# Editing an antibody Fv against a helix-turn-helix protein

The target is a helix-turn-helix DNA binding domain protein from unclassified Caudoviricetes.

Target sequence: MSTSHMDMSGQILAALRRKAEAMTVGEVVDAVHRASGIRWHRSSVERALRRMVAGGMVDAVRQEAGSPRFEVTQ

Starting heavy chain (HC) and light chain (LC), each numbered sequentially: VH: QVQLQQSGAELVKPGASVKLSCTPSGFDITKSLMQWVKQRPEQGLEWIGRILPQKGVTKYDPKFQGKATITADTSSNTAYLQLSSLTSEDTAVYYCASLELSDYSDDFKIYWGQGTTVTVSS VL: DIEMTQSPSSLGVSVGEKVTMSCKSSQNLNVFDDSDYLLAWYQQKPGQSPKLLIYWSSTRDSGVPDRFTGTGSGTDFTLTISSVKAEDLAVYYCQQFLATPLTFGAGTKLELK

Backbone model:
Amino acid sequence: MSTSHMDMSGQILAALRRKAEAMTVGEVVDAVHRASGIRWHRSSVERALRRMVAGGMVDAVRQEAGSPRFEVTQ
Amino acid sequence: QVQLQQSGAELVKPGASVKLSCTPSGFDITKSLMQWVKQRPEQGLEWIGRILPQKGVTKYDPKFQGKATITADTSSNTAYLQLSSLTSEDTAVYYCASLELSDYSDDFKIYWGQGTTVTVSS
Amino acid sequence: DIEMTQSPSSLGVSVGEKVTMSCKSSQNLNVFDDSDYLLAWYQQKPGQSPKLLIYWSSTRDSGVPDRFTGTGSGTDFTLTISSVKAEDLAVYYCQQFLATPLTFGAGTKLELK
């Protein structure tokens, strides 16, 4: 799949895989933008992350304070 | 239509092992999360664990660590549940259930197999 | 682990009655503050596999009758059957999909009075 035709979910997963640390939604949006040139709407990224968490592809990492963070399921 | 076909009923002796299978039709297991669920007679549903077949990554409920082993064979499009050191407590119906992954919609598709009855008797 | 508590364990009803049943989680089941919750409801009739009714706490699966409604937020979820039919007599389970183990509630059995 070329980067110009990779769907949003593929771009999100690629960004999460490149980073050694869990990321917030804002960090995902920024990382995807840097890699693809596309700034997806935050709400679209949130919906995709929610689906990926339910589907077991991504884990939501609990924080004592601050926004939730996400990483590829180990 | 999507169906999850599970292997047939098993009558086994205590101490033996059994390997159950679950084969979807209508989709590729590498595009799904495959989970296994135990239901003892007239009791509720217990989550055993799941596999992401594309990566072979598993997670288990701690209660089933050492009892259950979940695997997948992507070439045969089949997920497996192996139960070891069987006791009467393992007598149950075992279900596979898939979560179909989609990038296109907010649809959350869960399909269940018909269940496999395992009876452990002396 | 996220605990899922269903109540009541059983409920006697007459055909045509409105029924509510509760599922309560030990943790908030949303990923984002104003989004849908990672909770599903299943119906299981005797001798059958569970059948998906509701996902994202409130979205009916295709083919599920309008009399089934999922509501709730945070940690408190309700399944409502607006007018019970004889075919609705079953055990109902909730399941969370936020974190492994993907725990079920113990179920609510709907019985005819």

All structures and binding outcomes here are computed predictions, with no experiment behind them.

## HC L33I

Making the edit HC L33I in CDR-H1 leaves the variant about as likely to bind as the starting design, by the model. Leucine rests against target G55, and isoleucine keeps that contact while also reaching target M57. The side chains are alike in size and hydrophobicity, which may explain the tie. The edit is not kept.

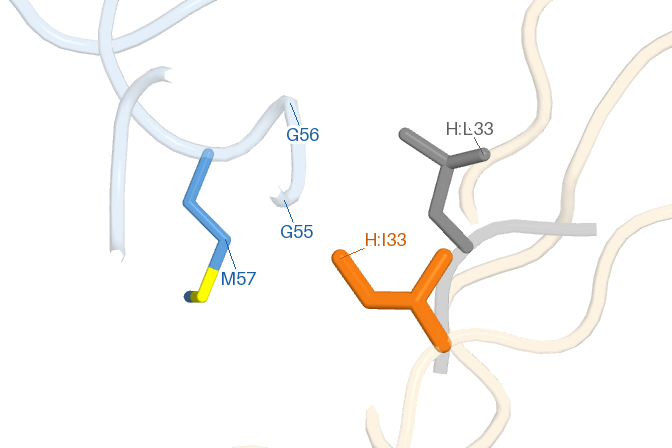
HC L33I beside target G55, G56 and M57, with the old side chain gray, the new one orange and target residues blue. Each close-up shows one of several predicted models, with close polar atoms joined by dashes; the text goes by what most predictions agree on, which may be fewer bonds.

## HC K55L

With HC K55L in CDR-H2, the model finds binding more likely. Lysine holds its positive charge close to target R17, whereas leucine lies against M57 in a target loop. The edit probably helps by exchanging repulsion for a hydrophobic contact, though these effects cannot be separated. Other contacts shift too, and LC D36 loses its salt bridge with target R50. This variant becomes the best design so far.

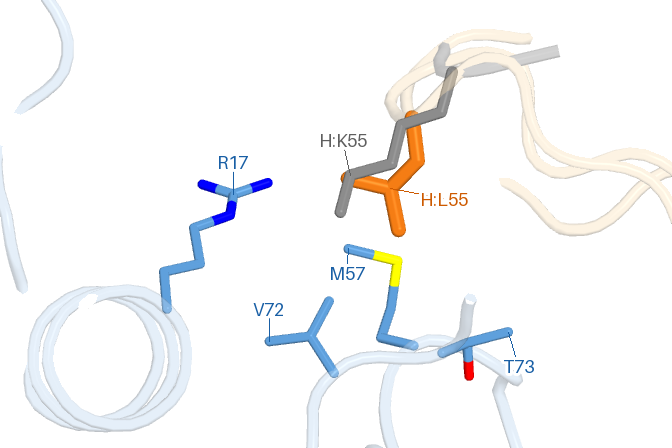
HC K55L with target R17, M57, V72 and T73.

## HC D106V

HC D106V, in CDR-H3, makes predicted binding far less likely than for the best design so far. Aspartate forms salt bridges with target R47 and R51, which sit about a turn apart on a helix. Valine has no charge to offer and only grazes R47. The lost charge pairing is the likely cause, and aspartate stays.

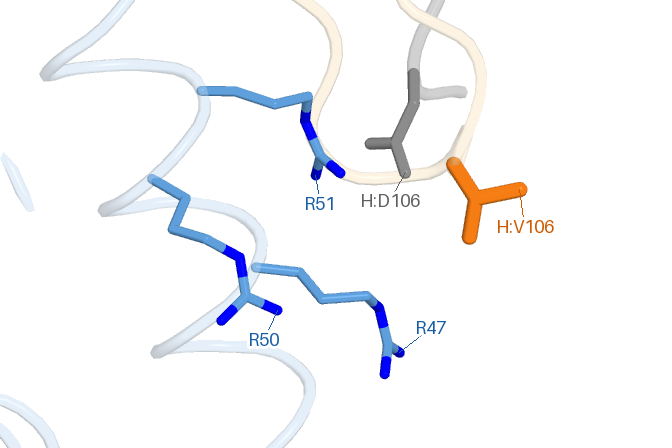
HC D106V with target R47, R50 and R51.

## LC L98R

The model sees little difference when LC L98R is made in CDR-L3. Leucine only brushes target V53 and R62. Arginine settles against target A60 and hydrogen-bonds to its backbone, but also brings positive charge near R62. The gain and the repulsion may cancel, and the edit is set aside.

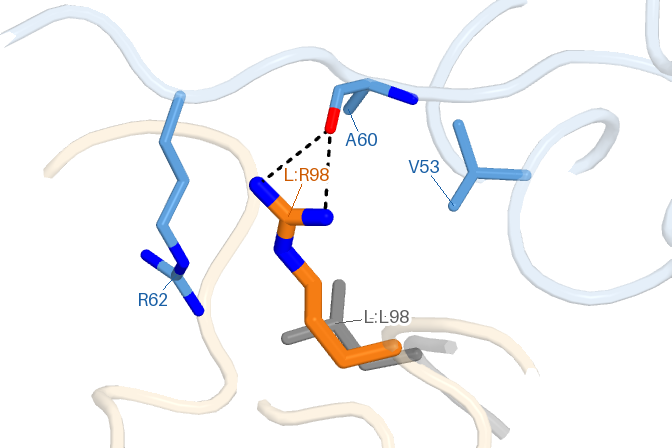
LC L98R with target V53, A60 and R62.

## LC D36K

Reversing a CDR-L1 charge with LC D36K leaves binding about as likely, by the model. In the best design so far, this aspartate hardly reaches target R50, so there may be little to lose. Lysine lies along R50, while nearby LC D34 gains a salt bridge to that arginine and HC D106 loses its bridge to target R47. The edit is not carried forward.

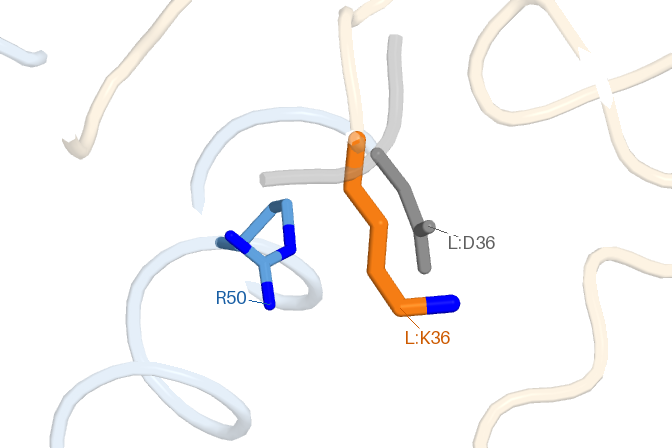
LC D36K with target R50.

## LC S35Q

LC S35Q, also in CDR-L1, makes no clear difference to the predicted chance of binding. Serine sits against target R50, while glutamine finds no lasting contact. LC D36 now forms a salt bridge with R50, perhaps making up for the loss. Serine is retained.

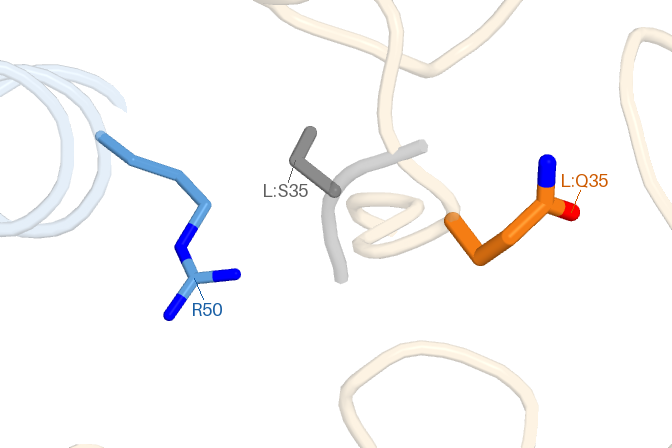
LC S35Q with target R50.

## LC V31L

The CDR-L1 edit LC V31L gives a variant that is more likely to bind, by the model. Valine and leucine both contact target R50, V53 and F70, so the longer leucine may simply fill the space between helix and strand better. A backbone hydrogen bond from LC N28 to target R62 and a salt bridge from LC D34 to target R50 also appear, but both have arisen in variants that brought no gain. LC V31L joins HC K55L in the best design so far.

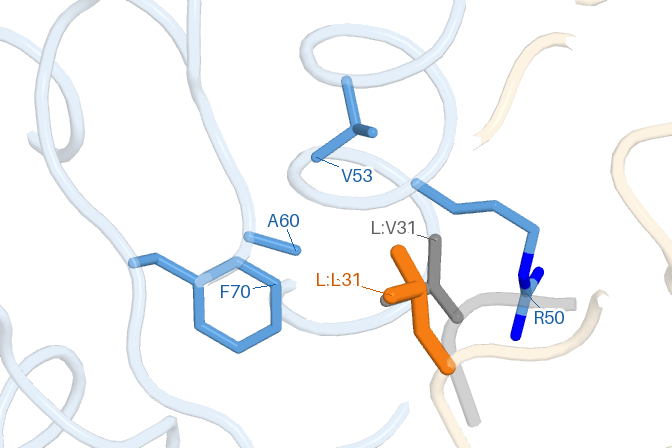
LC V31L with target R50, V53, A60 and F70.

## HC S105T

Predicted binding is about as likely with HC S105T in CDR-H3 as without it. Serine and threonine each only skim target R51, so the added methyl group seems to have little to engage. HC K59 loses a salt bridge with target D59, at no evident cost. The edit is dropped.

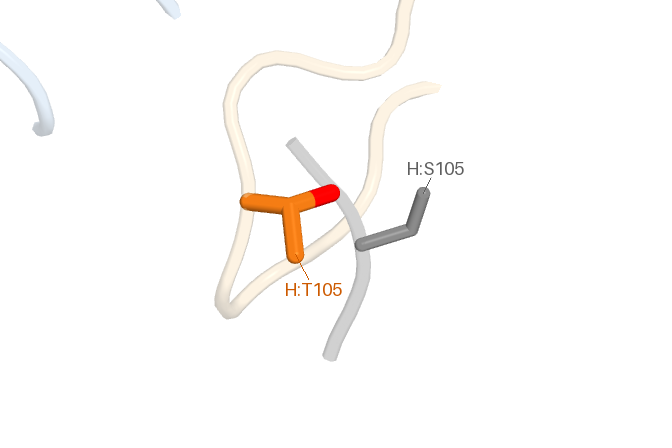
HC S105T, with no target residue near enough to be drawn.

## LC L38K

After LC L38K in CDR-L1, the model rates the variant far less likely to bind. Leucine nestles against R50, V53 and A54 on the target helix. The lysine variant cannot be placed reliably on the target, so its contacts are unknown. A plausible reason is that a positive charge suits neither the nonpolar V53 and A54 nor the positive R50. Leucine remains in the best design so far.

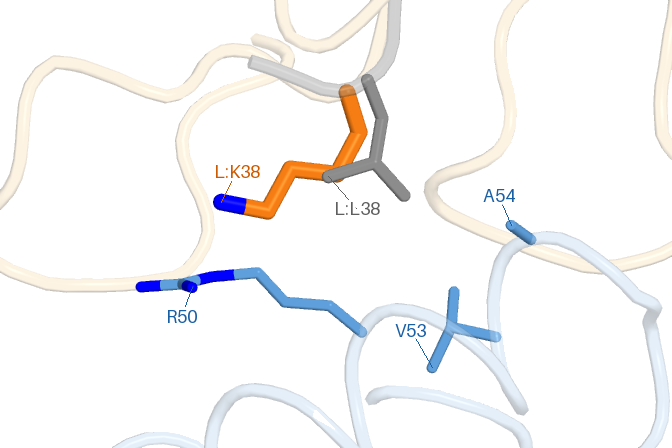
LC L38K with target R50, V53 and A54.

## LC N28F

LC N28F in CDR-L1 leaves the modelled likelihood of binding essentially level. This position hydrogen-bonds to target R62 through its backbone, and phenylalanine does so just as asparagine does. That probably explains why such a different side chain is tolerated, even as the salt bridge from LC D34 to target R50 disappears. The edit is not kept.

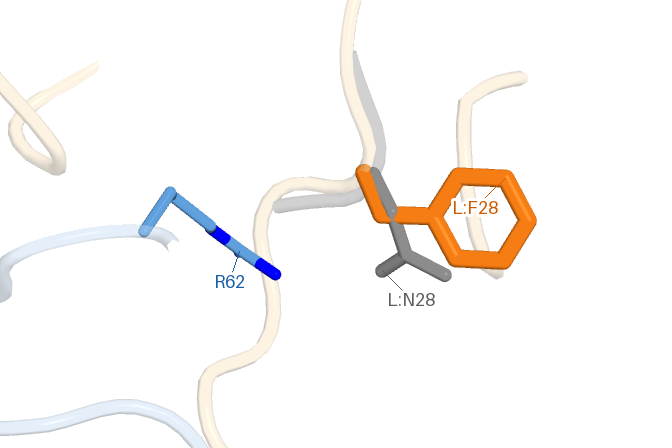
LC N28F with target R62.

## LC L38F

Binding becomes more likely, by the model, with LC L38F in CDR-L1. Phenylalanine meets the same target residues as leucine: R50, V53 and A54. Its broad ring may cover this part of the helix more fully, and a preference for nonpolar bulk would also fit the result with lysine. Elsewhere, HC V57 gains contact with target T73 and LC L31 with target A60, while some other contacts are lost, so the benefit may not be purely local. The edit is carried into the best design so far.

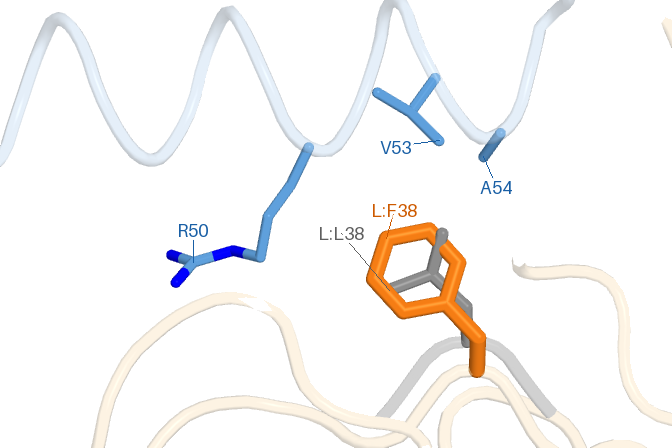
LC L38F with target R50, V53 and A54.

## LC S57G

The CDR-L2 variant LC S57G is predicted to be about as likely to bind as the best design so far. Neither serine nor glycine holds a consistent contact with the target. The salt bridge between LC D34 and target R50 returns without a clear benefit, and serine stays.

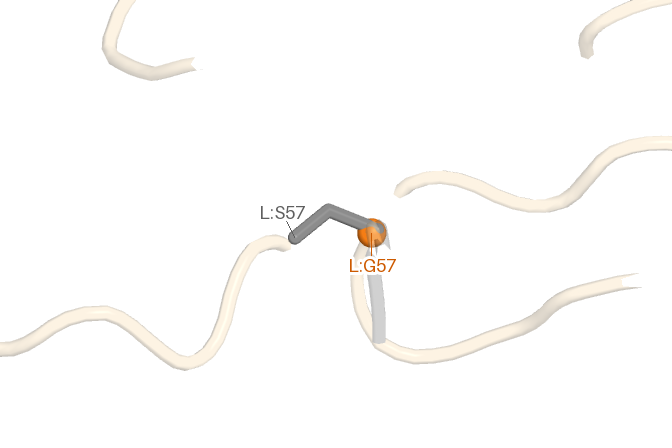
LC S57G, with no target residue near enough to be drawn.

## HC Y104Q

HC Y104Q in CDR-H3 hardly moves the computed chance of binding. Tyrosine hydrogen-bonds to D7 in a target loop, whereas glutamine makes only glancing contact with target D7 and R51. The hydrogen bond appears to contribute little, perhaps because water can satisfy the same groups. The edit is not adopted.

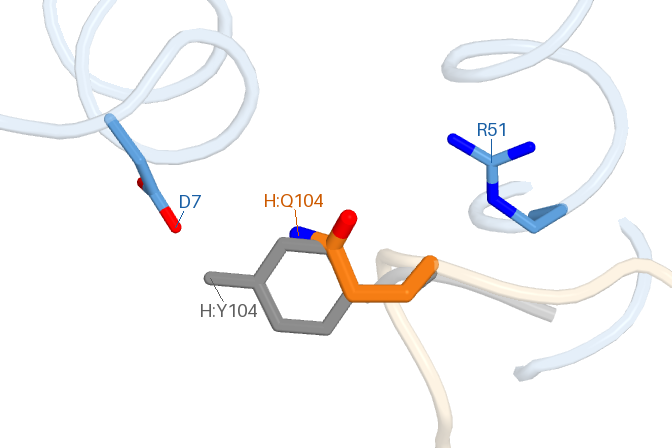
HC Y104Q with target D7 and R51.

## LC F32H

The model judges LC F32H, in CDR-L1, less likely to bind than the best design so far. Phenylalanine fits against target V25, E46 and F70, but the smaller, more polar histidine contacts target P68 instead. Neighbouring LC L31 also loses touch with target V53 and R62. This suggests that the hydrophobic ring helps seat the surrounding loop, and phenylalanine is retained.

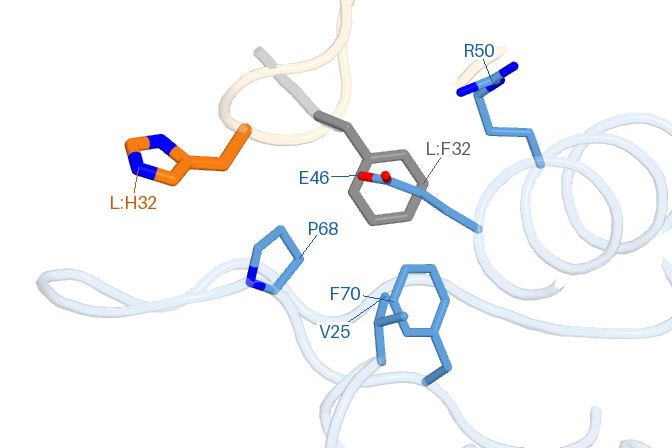
LC F32H with target V25, E46, R50, P68 and F70.

## HC Y104N

With HC Y104N in CDR-H3, predicted binding is neither clearly more nor less likely. Asparagine gives up tyrosine's hydrogen bond to target D7 and sits at the fringe of D7 and target R51, much as glutamine does. HC F108 gains a contact with target A54, but the best design so far is unchanged.

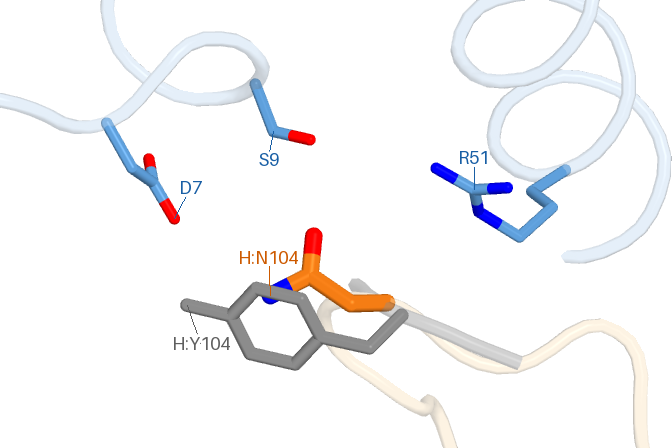
HC Y104N with target D7, S9 and R51.

## HC Y104W

Enlarging the same CDR-H3 residue with HC Y104W leaves the variant about as likely to bind, by the model. Tryptophan loses the hydrogen bond to target D7 and scarcely meets target R51. Since small amides and a large ring fare alike, this side chain probably carries little of the interface. Tyrosine stays.

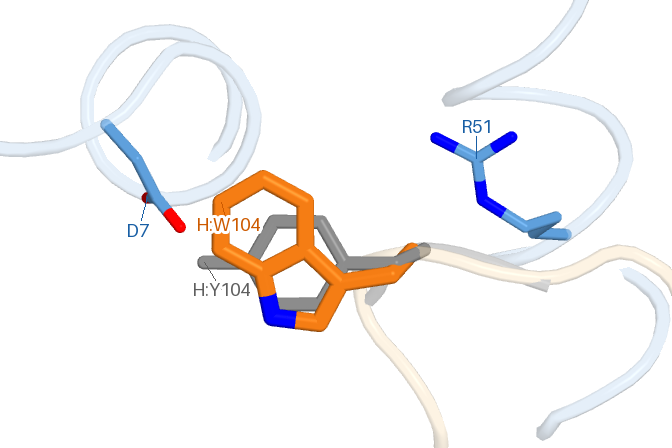
HC Y104W with target D7 and R51.

## LC S35Q alongside LC L31 and F38

Repeated in a CDR-L1 that now carries LC V31L and L38F, LC S35Q again leaves the predicted chance of binding much the same. Serine now only grazes target R50, and glutamine has no stable partner on the target, so little seems to be at stake. The edit is left out.

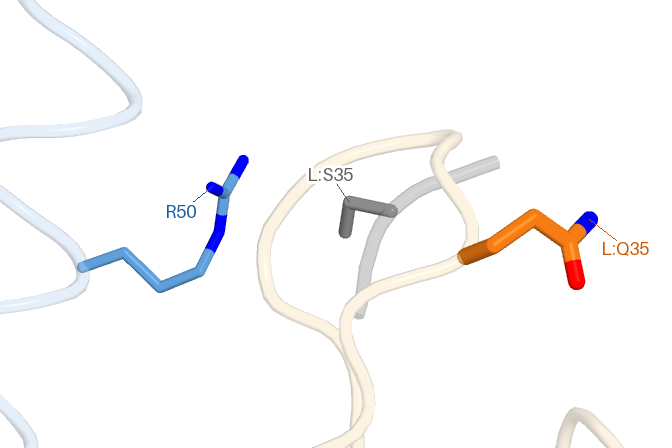
LC S35Q with target R50.

## LC F32R

LC F32R in CDR-L1 makes the variant far less likely to bind, by the model. Arginine forms a salt bridge with target E46, but gives up phenylalanine's fit against target V25 and F70 and comes close to the positive target R42. As with histidine, LC L31 loses contact with target V53 and R62. The salt bridge apparently cannot repay the lost hydrophobic contact and the added repulsion, and the edit is discarded.

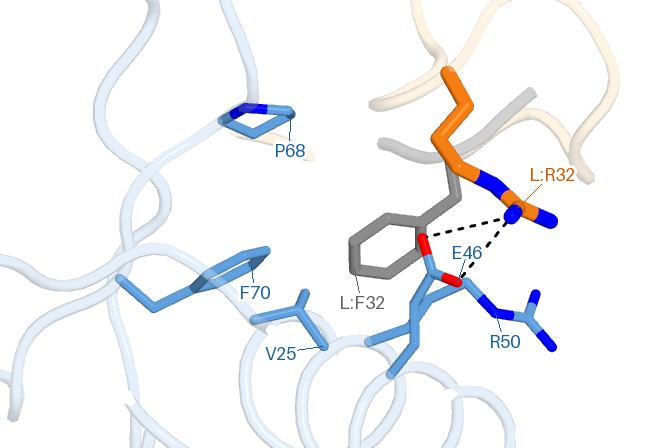
LC F32R with target V25, E46, R50, P68 and F70.

## HC K55L, LC V31L and LC L38F together

The best design overall carries HC K55L, LC V31L and LC L38F. By the model, it is far more likely to bind than the starting design, and its interface is predicted with confidence.

Final sequences: VH: QVQLQQSGAELVKPGASVKLSCTPSGFDITKSLMQWVKQRPEQGLEWIGRILPQLGVTKYDPKFQGKATITADTSSNTAYLQLSSLTSEDTAVYYCASLELSDYSDDFKIYWGQGTTVTVSS VL: DIEMTQSPSSLGVSVGEKVTMSCKSSQNLNLFDDSDYFLAWYQQKPGQSPKLLIYWSSTRDSGVPDRFTGTGSGTDFTLTISSVKAEDLAVYYCQQFLATPLTFGAGTKLELK

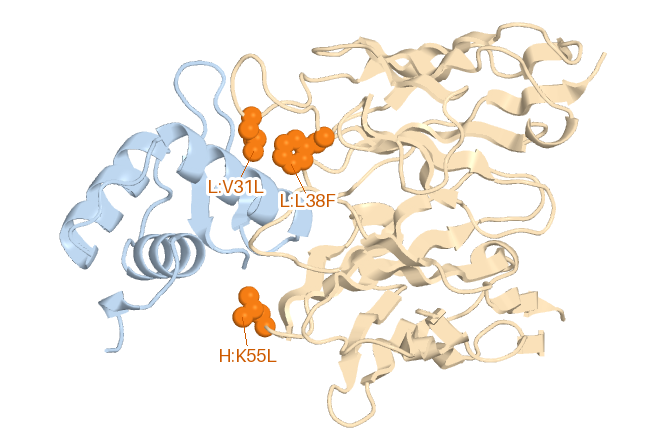
The whole final complex, with the target pale blue, the binder pale orange and the side chains of HC L55, LC L31 and LC F38 as orange spheres.

The predictions favor a binder that lays sizeable hydrophobic side chains from CDR-L1 across the target helix bearing R50 and the nearby strand residue F70. Of the residues tried, phenylalanine does best at LC 38, against target R50, V53 and A54, and at LC 32, against target V25, E46 and F70. Leucine is preferred to valine at LC 31, beside target V53 and F70. On the heavy chain, the predictions favor leucine over lysine at HC 55, next to target M57, and a negative charge at HC 106 to pair with target R47 and R51.

Positions with marginal or backbone contacts, such as HC 105, LC 28 and LC 35, tolerate the edits tried but offer no predicted gain, and the same holds for HC 104. The changes to avoid, by the model, are removing the charge at HC 106, placing a positive side chain near target R17, and putting polar or positive residues into the hydrophobic contacts at LC 32 and LC 38, even when a salt bridge is within reach.